An arginine on the target, and how to hold it

Look first at an arginine near the end of the target's chain. It sits on a strand whose backbone is open to a partner, and it carries a positive charge that a binder can answer. The target is the TRAP-T-associated universal stress protein TeaD from Thermaceae, and the binder is a small designed protein of 81 residues. All the structures and binding effects here are computed, not measured, and only experiments could confirm them.

Target sequence: MFKRILIPTDGTEFGRNALEQGLEVARLMGSEVTILYALENPYELLPAYSAEPPEQIEQALEQYRRESEKTLAQIKEIATAQGVRARAVLVEDSPVPAILEAAKEHDLVVMATHGRKGIERVLMGSVTDKVLHNCSTPVLVLRGSSV
Starting binder sequence: SDIIEDAIELGVMMIVYRYGNVDIDPEDVYDNEYVSIEYDGDDITITFNFEDKDGDPKVLTIEVDLKKMIFTLTFEDADDN

Predicted starting complex, target first:
Amino acid sequence: MFKRILIPTDGTEFGRNALEQGLEVARLMGSEVTILYALENPYELLPAYSAEPPEQIEQALEQYRRESEKTLAQIKEIATAQGVRARAVLVEDSPVPAILEAAKEHDLVVMATHGRKGIERVLMGSVTDKVLHNCSTPVLVLRGSSV
Amino acid sequence: SDIIEDAIELGVMMIVYRYGNVDIDPEDVYDNEYVSIEYDGDDITITFNFEDKDGDPKVLTIEVDLKKMIFTLTFEDADDN
Repeated sequence: MFKRILIPTDGTEFGRNALEQGLEVARLMGSEVTILYALENPYELLPAYSAEPPEQIEQALEQYRRESEKTLAQIKEIATAQGVRARAVLVEDSPVPAILEAAKEHDLVVMATHGRKGIERVLMGSVTDKVLHNCSTPVLVLRGSSV
Repeated sequence: SDIIEDAIELGVMMIVYRYGNVDIDPEDVYDNEYVSIEYDGDDITITFNFEDKDGDPKVLTIEVDLKKMIFTLTFEDADDN
């Protein structure tokens, strides 16, 4: 069926639950997985630090990247524990373009939402909605209150 | 293989993963009371109606947008009746 699956995640608790569901889909299919940890560029957060000295800004950015890499390592361990062959990639640029570009190298993109029927605003995050409108690779959307 | 057949097979796999002990054979799904298929132009809705191991009615809905190749899987409790 699908051989190479892309699973985007944002590292949140909701995103980790979605990742676990997508990894199980991959395990059941016997697929290889790329986990894309896509975050906004941390420099887009700099207005909150505009009065700080440059060295303090660099230290804050370094800590942000360290925490992001730690999260990525934890994500990879989750995949290994579920018996899925996976690689994890951190992208610090805009999530939608990163997902669309990565999708070209995969057979399926797996995304999850809050999944409650009748709540469209909560159902689709802005990233998911934009991917669904622009992606030419098949997309599997997992919708449900829990798995 | 047929996209619909792939969607049905995925649906059965996800039901077994989530609920376990549900006796659904992917190869025999079209003759099965657990599954209905509705067509509306380029949209296909596959509905699995089943009971979990405690006898509680459950529904899995797979909506297929053939133009965009989007599969949406929704797990929910079935309405009583």

That arginine is Arg143 of the target. In the starting model, the binder's Glu63 forms a salt bridge with it. The binder's fourth strand runs alongside, with backbone hydrogen bonds from Met69, Phe71 and Leu73 to the target's Val139, Val141 and Arg143. The binder's first helix covers a second patch, where Leu10, Met13, Met14 and Tyr17 meet the target's Val25, Leu28, Met29, Leu140 and Glu24. Each mutant below is compared with the working design, the best found so far.

1. Problem: Can you tell me, please, whether binding to the target gets worse or better with the Met69Glu variant, a change on the binder's strand 4? Solution: Worse, most likely. Met69 packs on the target's Pro138 and shares a backbone hydrogen bond with Val139. Glu69 is modelled keeping both, so the contacts alone don't show the loss. Perhaps a negative charge suits nonpolar proline less well than methionine does. The working design stays as it was.

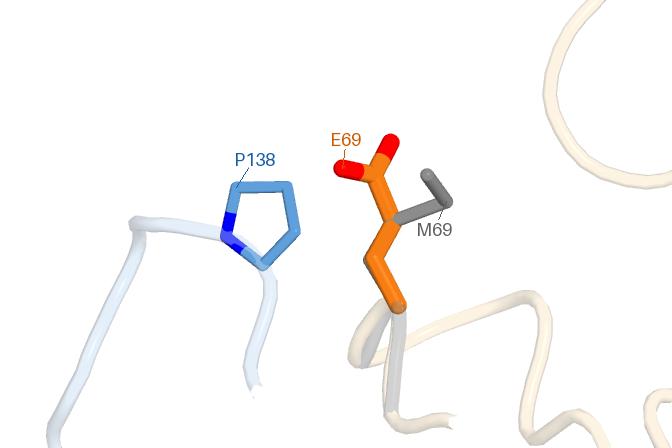
Met69Glu beside the target's Pro138, with the old side chain gray, the new one orange and target residues blue. Only one of the repeated predictions is pictured each time, with dashes for its possible hydrogen bonds; some don't hold up in repeat predictions, and the text doesn't count them.

2. Problem: Explain whether the Thr74Gln variant, also on strand 4, gains or loses affinity for the target compared with the working design. Solution: Neither; predicted affinity is about the same. Thr74 packs on the target's Arg143, and so does Gln74. Elsewhere the binder's Glu9 gains Met1 while Leu73 loses Leu142. Both side chains at 74 are polar and uncharged, which may be why so little shifts. The change is not adopted.

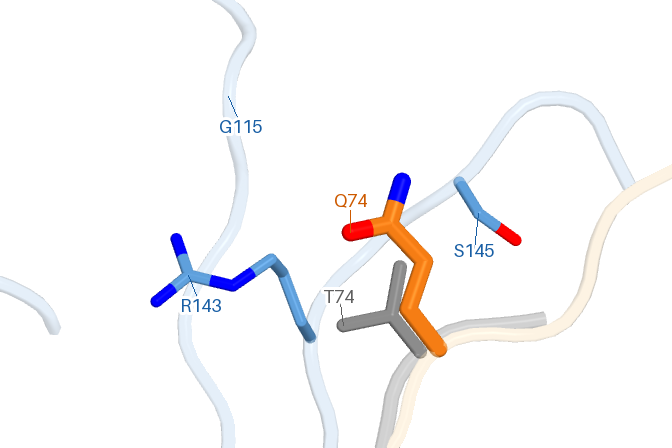
Thr74Gln near the target's Arg143, Gly115 and Ser145.

3. Problem: Would you expect Leu73Gln + Phe75Trp, two changes near the end of strand 4, to loosen this binder's hold on the target? Solution: Yes, it is predicted to loosen greatly. Leu73 packs on the target's Leu140 and Leu142 and has backbone hydrogen bonds with Val141 and Arg143, while Phe75 only grazes Arg143 and Gly144. In the mutant neither new residue can be placed with confidence. Polar glutamine is probably a poor stand-in for leucine between two leucines, but the pair was tried together, so the blame can't be divided. The working design is unchanged.

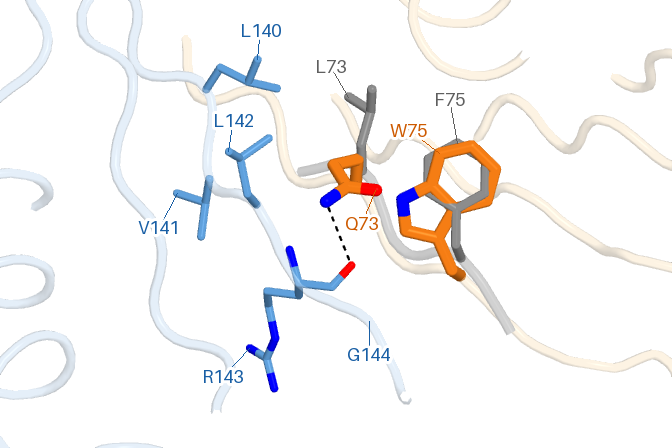
Leu73Gln + Phe75Trp near the target's Leu140, Val141, Leu142, Arg143 and Gly144.

4. Problem: If Thr72Met, in the middle of strand 4, were adopted, would it be worth keeping for binding purposes? Solution: Not especially; predicted binding barely changes. Thr72 packs on the target's Val141 and Arg143, and Met72 packs on the same two. The longer, uncharged chain seems to fit without adding a new partner. We leave Thr72 in place.

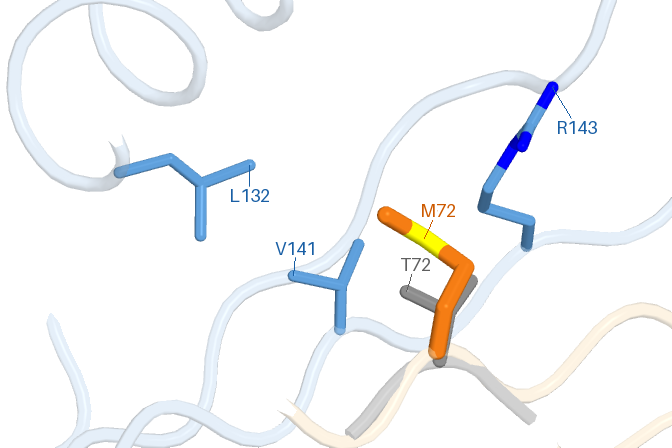
Thr72Met near the target's Leu132, Val141 and Arg143.

5. Problem: I'd welcome your opinion on whether Met69Phe + Thr72Leu, both on strand 4, pushes the affinity of the binder up or down. Solution: Down, and by a large predicted margin. Before the change, Met69 holds Pro138 and pairs with Val139 of the target, and Thr72 lies on Val141 and Arg143. Afterwards the model gives no trustworthy position for either new side chain, so the contacts cannot say which one does the harm, or how. Neither is kept.

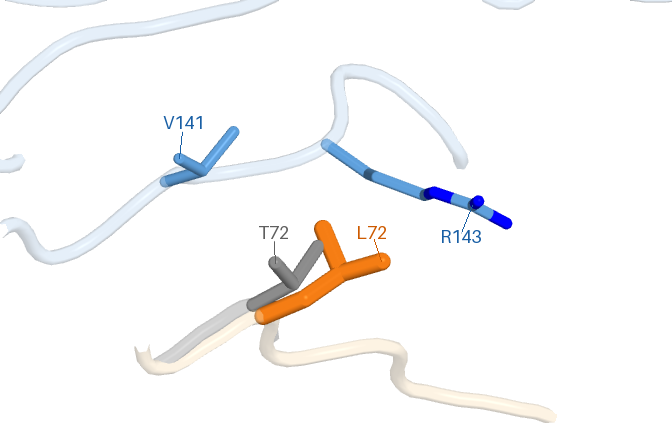
Thr72Leu, one of the two changes, near the target's Val141 and Arg143.

6. Problem: For my report I need a short answer, if you would be so kind: what is the expected effect of Tyr17Leu + Arg18Thr, at neighboring positions on helix 1, on binding? Solution: Expected to diminish binding. Leu17 keeps Tyr17's contact with the target's Glu24 and adds Leu28. Arg18, however, packs on Val147, and Thr18 holds nothing steadily. The shorter threonine probably can't reach that far, though the two changes were never separated. The working design carries on without them.

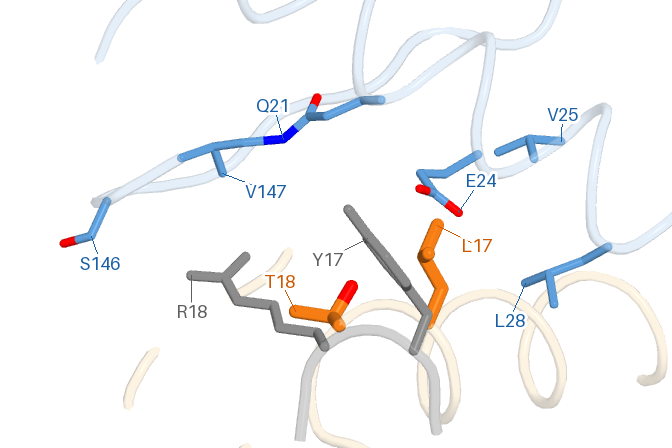
Tyr17Leu + Arg18Thr near the target's Gln21, Glu24, Val25, Leu28, Ser146 and Val147.

7. Problem: Can you tell me, please, whether binding to the target gets worse or better with the Glu76Tyr variant, toward the far end of strand 4? Solution: Most likely neither. Glu76 packs on the target's Lys117, and Tyr76 has no lasting contact with the target. Opposite charges would seem to favor the glutamate, yet losing it costs nothing visible, so that contact probably contributes little. Glu76 stays.

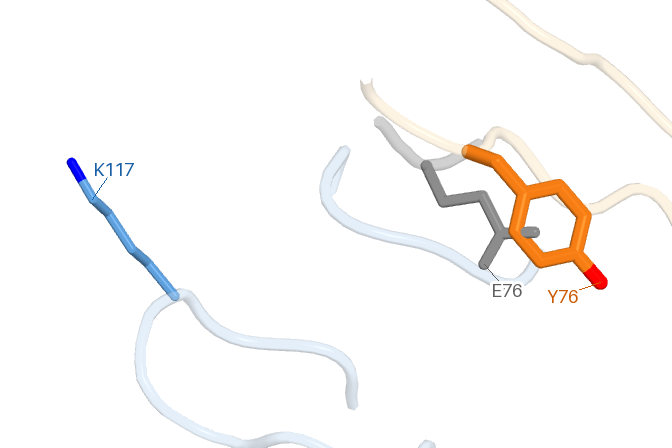
Glu76Tyr near the target's Lys117.

8. Problem: Explain whether the Phe75Leu variant on strand 4 gains or loses affinity for the target compared with the working design. Solution: Neither; affinity is predicted to hold about level. Phe75 only brushes Arg143 and Gly144, whereas Leu75 has a backbone hydrogen bond with Arg143. The binder's Arg18 also gains a salt bridge with the target's Glu24. Against that, Leu10 and Leu73 both lose Leu140, and Leu73 loses Leu142 as well. Gains and losses may simply cancel. Phe75 remains.

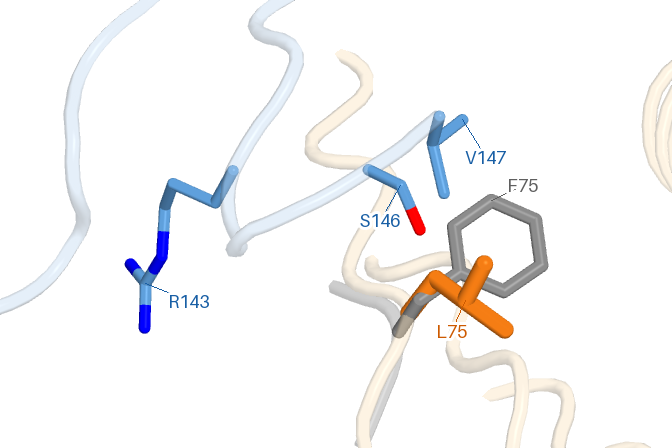
Phe75Leu near the target's Arg143, Ser146 and Val147.

9. Problem: Would you expect Glu33Pro, in a loop of the binder, to loosen this binder's hold on the target? Solution: No, it is predicted to tighten it. Neither Glu33 nor Pro33 has a steady contact with the target. Elsewhere Arg18 gains a salt bridge with Glu24, and Leu10 gives up Leu140. Proline restricts a backbone, so it may steady the loop, but the contacts don't establish this. Pro33 joins the working design.

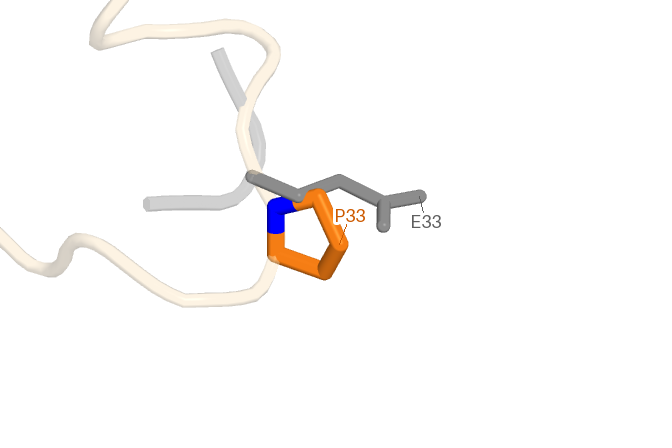
Glu33Pro, with no target residue close enough to be drawn.

10. Problem: If Asp77His, at the end of strand 4, were adopted, would it be worth keeping for binding purposes? Solution: No, predicted binding declines with it. Yet neither Asp77 nor His77 has a steady contact with the target, and the one shift listed is a gain, the binder's Asp6 now packing on Met1. The contacts leave this decline unexplained. Asp77 stays.

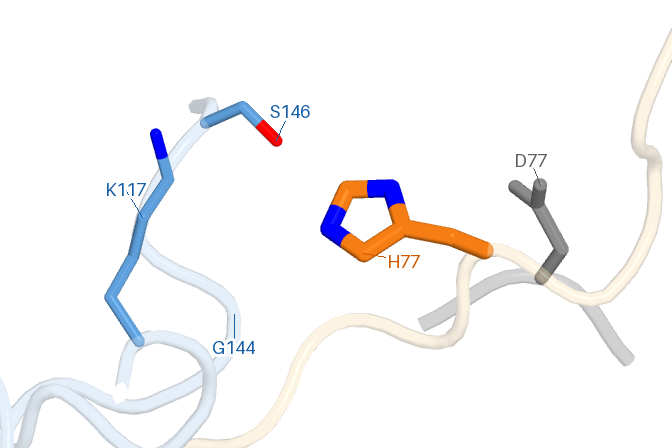
Asp77His near the target's Lys117, Gly144 and Ser146.

11. Problem: I'd welcome your opinion on whether Met13Phe + Tyr17Lys, one turn apart on helix 1, pushes the affinity of the binder up or down. Solution: Down, with a large predicted loss. Phe13 still packs on the target's Leu28, as Met13 does. Lys17 keeps Glu24 but drops Leu28 and brings its positive charge close to the target's Arg27. Arg18 also loses its salt bridge with Glu24, while Leu10 regains Leu140. Repulsion between like charges is a reasonable suspect, though Phe13 is not cleared. Both changes are set aside.

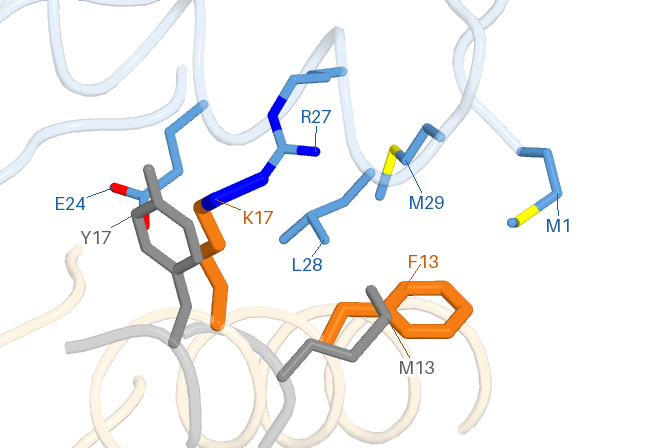
Met13Phe + Tyr17Lys near the target's Met1, Glu24, Arg27, Leu28 and Met29.

12. Problem: For my report I need a short answer, if you would be so kind: what is the expected effect of Tyr17Asp + Thr72Ile, one change on helix 1 and one on strand 4, on binding? Solution: Expected to enhance binding. Asp17 forms a salt bridge with the target's Arg27 and keeps Leu28, although it sits near Glu24, a like charge. Ile72 packs on Val141 and Arg143, just as Thr72 does. The new charge pairing may help, but the two changes arrived together and share the credit. Both enter the working design.

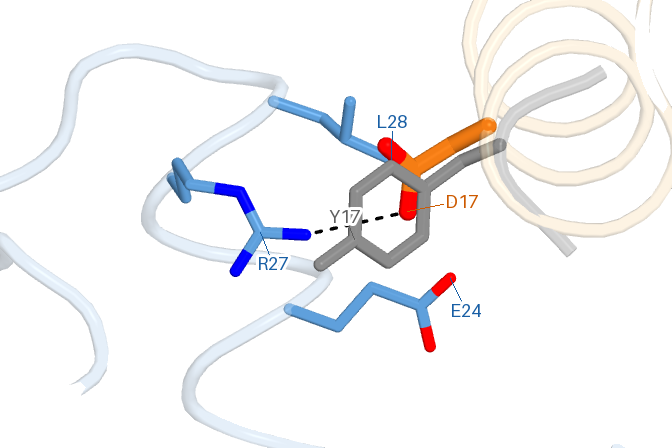
Tyr17Asp, one of the two changes, near the target's Glu24, Arg27 and Leu28.

13. Problem: Can you tell me, please, whether binding to the target gets worse or better with the Leu10Met + Asp17Ala variant on helix 1? Solution: Worse, most likely. Met10 keeps the target's Met29 and swaps Val25 for Leu140. Ala17 packs on Glu24 but has no charge to offer Arg27, and Leu28 is lost. Nearby, Met14 also leaves Leu28, and Arg18 gives up its hydrogen bond to Gln21 and its packing on Glu24. The missing salt bridge may matter, but the pair isn't separated. Leu10 and Asp17 stay.

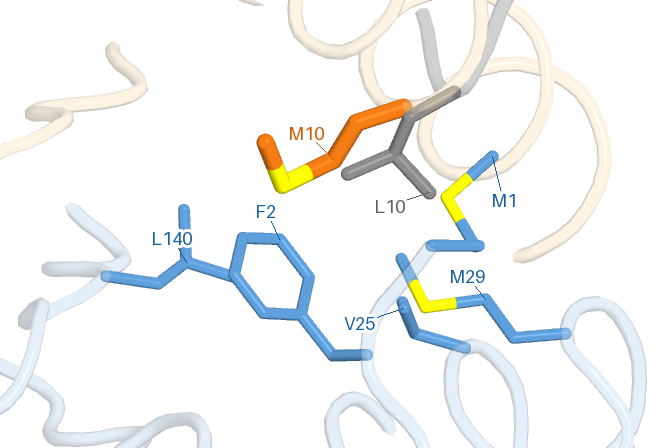
Leu10Met, one of the two changes, near the target's Met1, Phe2, Val25, Met29 and Leu140.

14. Problem: Explain whether the Phe71Met + Asn81Gln variant, with one change on strand 4 and one at the chain's end, gains or loses affinity for the target compared with the working design. Solution: It is predicted to gain affinity. Met71 keeps Phe71's backbone hydrogen bonds with Val139 and Val141 and its packing on Leu140, and adds the target's Phe2. Position 81 has no steady contact before or after. Arg18 also picks up Ser146. The extra nonpolar contact at Phe2 is a plausible source of the gain, without being proven. Both changes are carried forward.

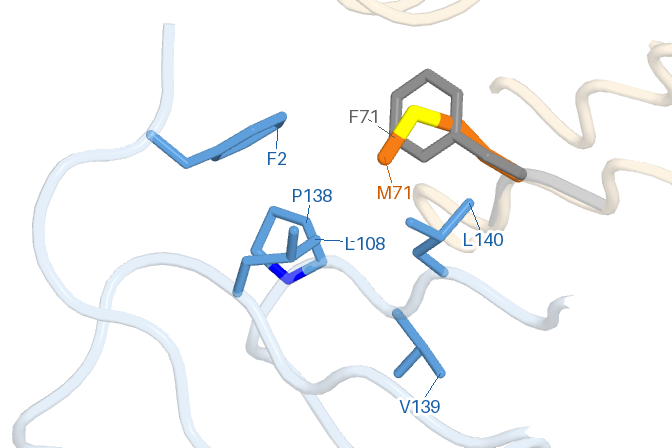
Phe71Met, one of the two changes, near the target's Phe2, Leu108, Pro138, Val139 and Leu140.

15. Problem: Would you expect Asp17Trp + Met71Leu, on helix 1 and strand 4, to loosen this binder's hold on the target? Solution: Yes, the model expects it to loosen greatly. Trp17 packs on and hydrogen-bonds to the target's Glu24, but loses Arg27 and Leu28. Leu71 keeps the backbone pairing and Leu140 but loses Phe2. Arg18 again lets go of Gln21 and Glu24, and Met14 of Leu28. Tryptophan is uncharged and cannot replace the salt bridge, which may be part of the cost. The working design keeps Asp17 and Met71.

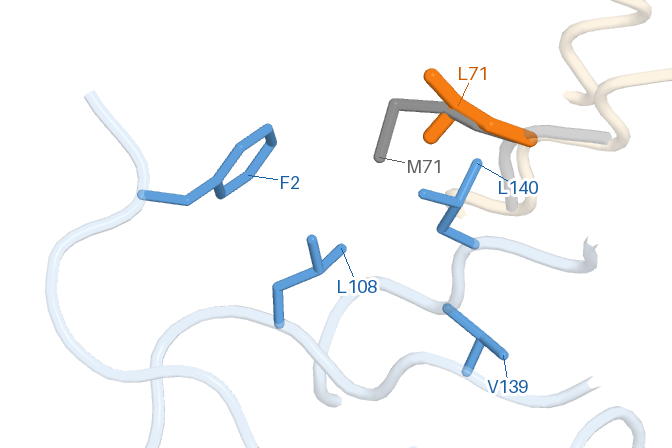
Met71Leu, one of the two changes, near the target's Phe2, Leu108, Val139 and Leu140.

16. Problem: If Asp6Ser, near the start of helix 1, were adopted, would it be worth keeping for binding purposes? Solution: Not especially; predicted binding barely changes. Asp6 packs on the target's Phe2, and so does Ser6. Met13 loses Met1 and Arg18 loses Ser146, apparently at little cost. A charge at position 6 seems unnecessary beside a nonpolar phenylalanine. Asp6 is retained.

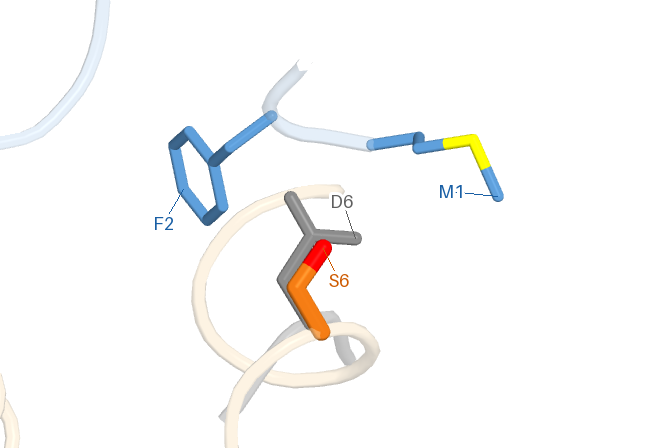
Asp6Ser near the target's Met1 and Phe2.

17. Problem: I'd welcome your opinion on whether Met69Gln + Phe75Ile, both on strand 4, pushes the affinity of the binder up or down. Solution: Neither direction, it seems, by prediction. Gln69 keeps Pro138 and the backbone bond with Val139. Ile75 trades Phe75's backbone bond with Arg143 for a light touch on Arg143 and Ser145. On helix 1, Met14 loses Val25, and Arg18 loses Gln21 and Ser146. Gln69, unlike Glu69, brings no charge to Pro138, which may be why it is tolerated. Neither change is taken up.

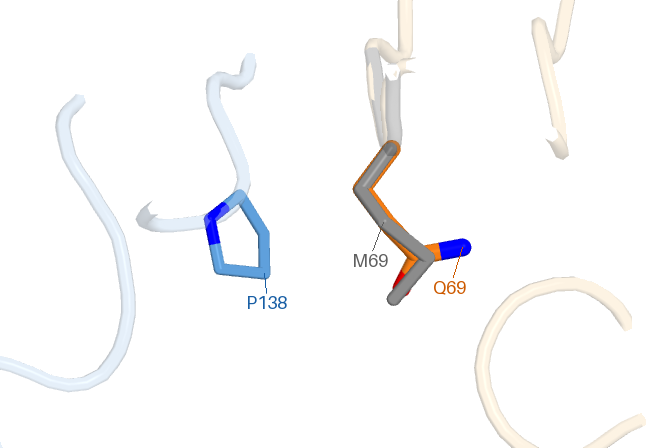
Met69Gln, one of the two changes, near the target's Pro138.

18. Problem: For my report I need a short answer, if you would be so kind: what is the expected effect of Met13Leu + Thr74Glu, on helix 1 and strand 4, on binding? Solution: Expected to diminish binding. Leu13 keeps the target's Leu28 but loses Met1. Glu74 still packs on Arg143, yet Thr74's hydrogen bond to it is gone, as is Phe75's backbone bond. Arg18 also loses Gln21 and its packing on Glu24. The shorter reach of leucine may explain the loss of Met1, but which change costs more is unknown. Neither is kept.

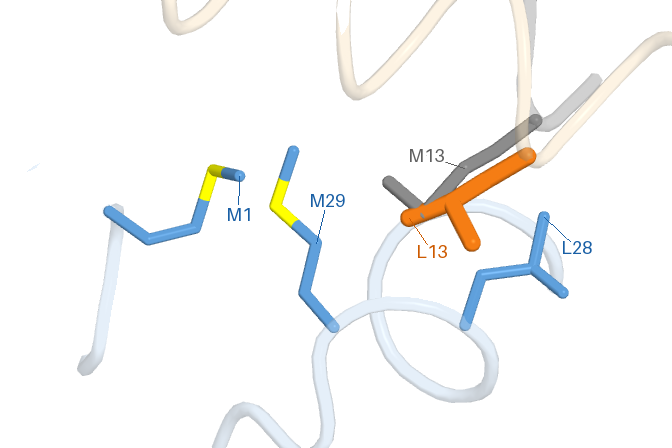
Met13Leu, one of the two changes, near the target's Met1, Leu28 and Met29.

19. Problem: Can you tell me, please, whether binding to the target gets worse or better with the Glu63Gln variant on strand 3? Solution: Most likely neither. Glu63 forms a salt bridge with the target's Arg143, and Gln63, which has no charge, makes no steady contact. The prediction registers no real cost, perhaps because strand 4 still holds Arg143. Glu63 stays.

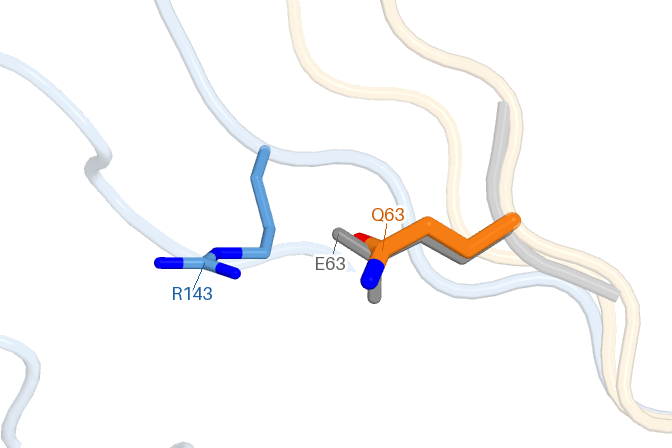
Glu63Gln near the target's Arg143.

The best design overall is therefore the one reached with Phe71Met + Asn81Gln, which also carries Glu33Pro, Tyr17Asp and Thr72Ile. It is predicted to bind far better than the starting design.

Final binder sequence: SDIIEDAIELGVMMIVDRYGNVDIDPEDVYDNPYVSIEYDGDDITITFNFEDKDGDPKVLTIEVDLKKMIMILTFEDADDQ

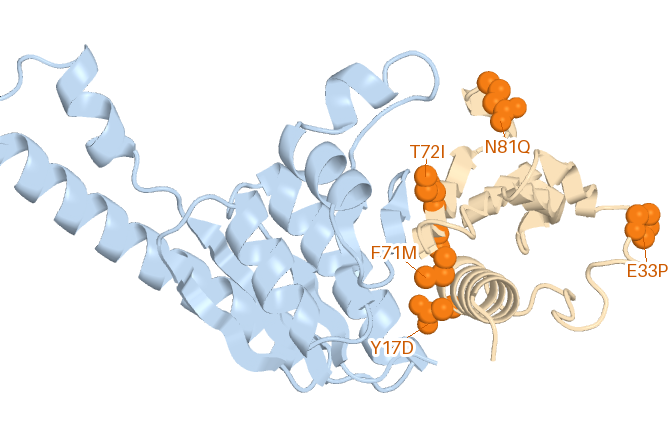
The whole final complex, with the target pale blue, the binder pale orange and the side chains that differ from the start as orange spheres.

What, then, does this target want from a binder? The predictions favor a strand laid along Val139 to Arg143 of the target, with nonpolar side chains at binder positions 71 and 73. Methionine at 71 reaches both Phe2 and Leu140. Position 69 accepts methionine, and apparently glutamine, but not glutamate. Position 72 takes threonine or methionine equally well, and isoleucine sits in the best design. Position 74 does well with a small or neutral polar residue beside Arg143.

On the helix, Leu10, Met13 and Met14 cover the nonpolar patch around Val25, Leu28 and Met29. Aspartate at 17 faces Arg27, and every mutant that placed leucine, lysine, alanine or tryptophan there was predicted to do worse, though always alongside a second change. Arg18 is best left free to reach Gln21 and Glu24.

Avoid a positive charge near Arg27, a negative one against Pro138, and glutamine at 73, bearing in mind that the first and last were tested only in pairs. Don't count on every visible salt bridge, since losing Glu63's changed little. And don't ignore positions away from the interface: proline at 33 was predicted to help and histidine at 77 to hurt, neither for a reason the contacts reveal.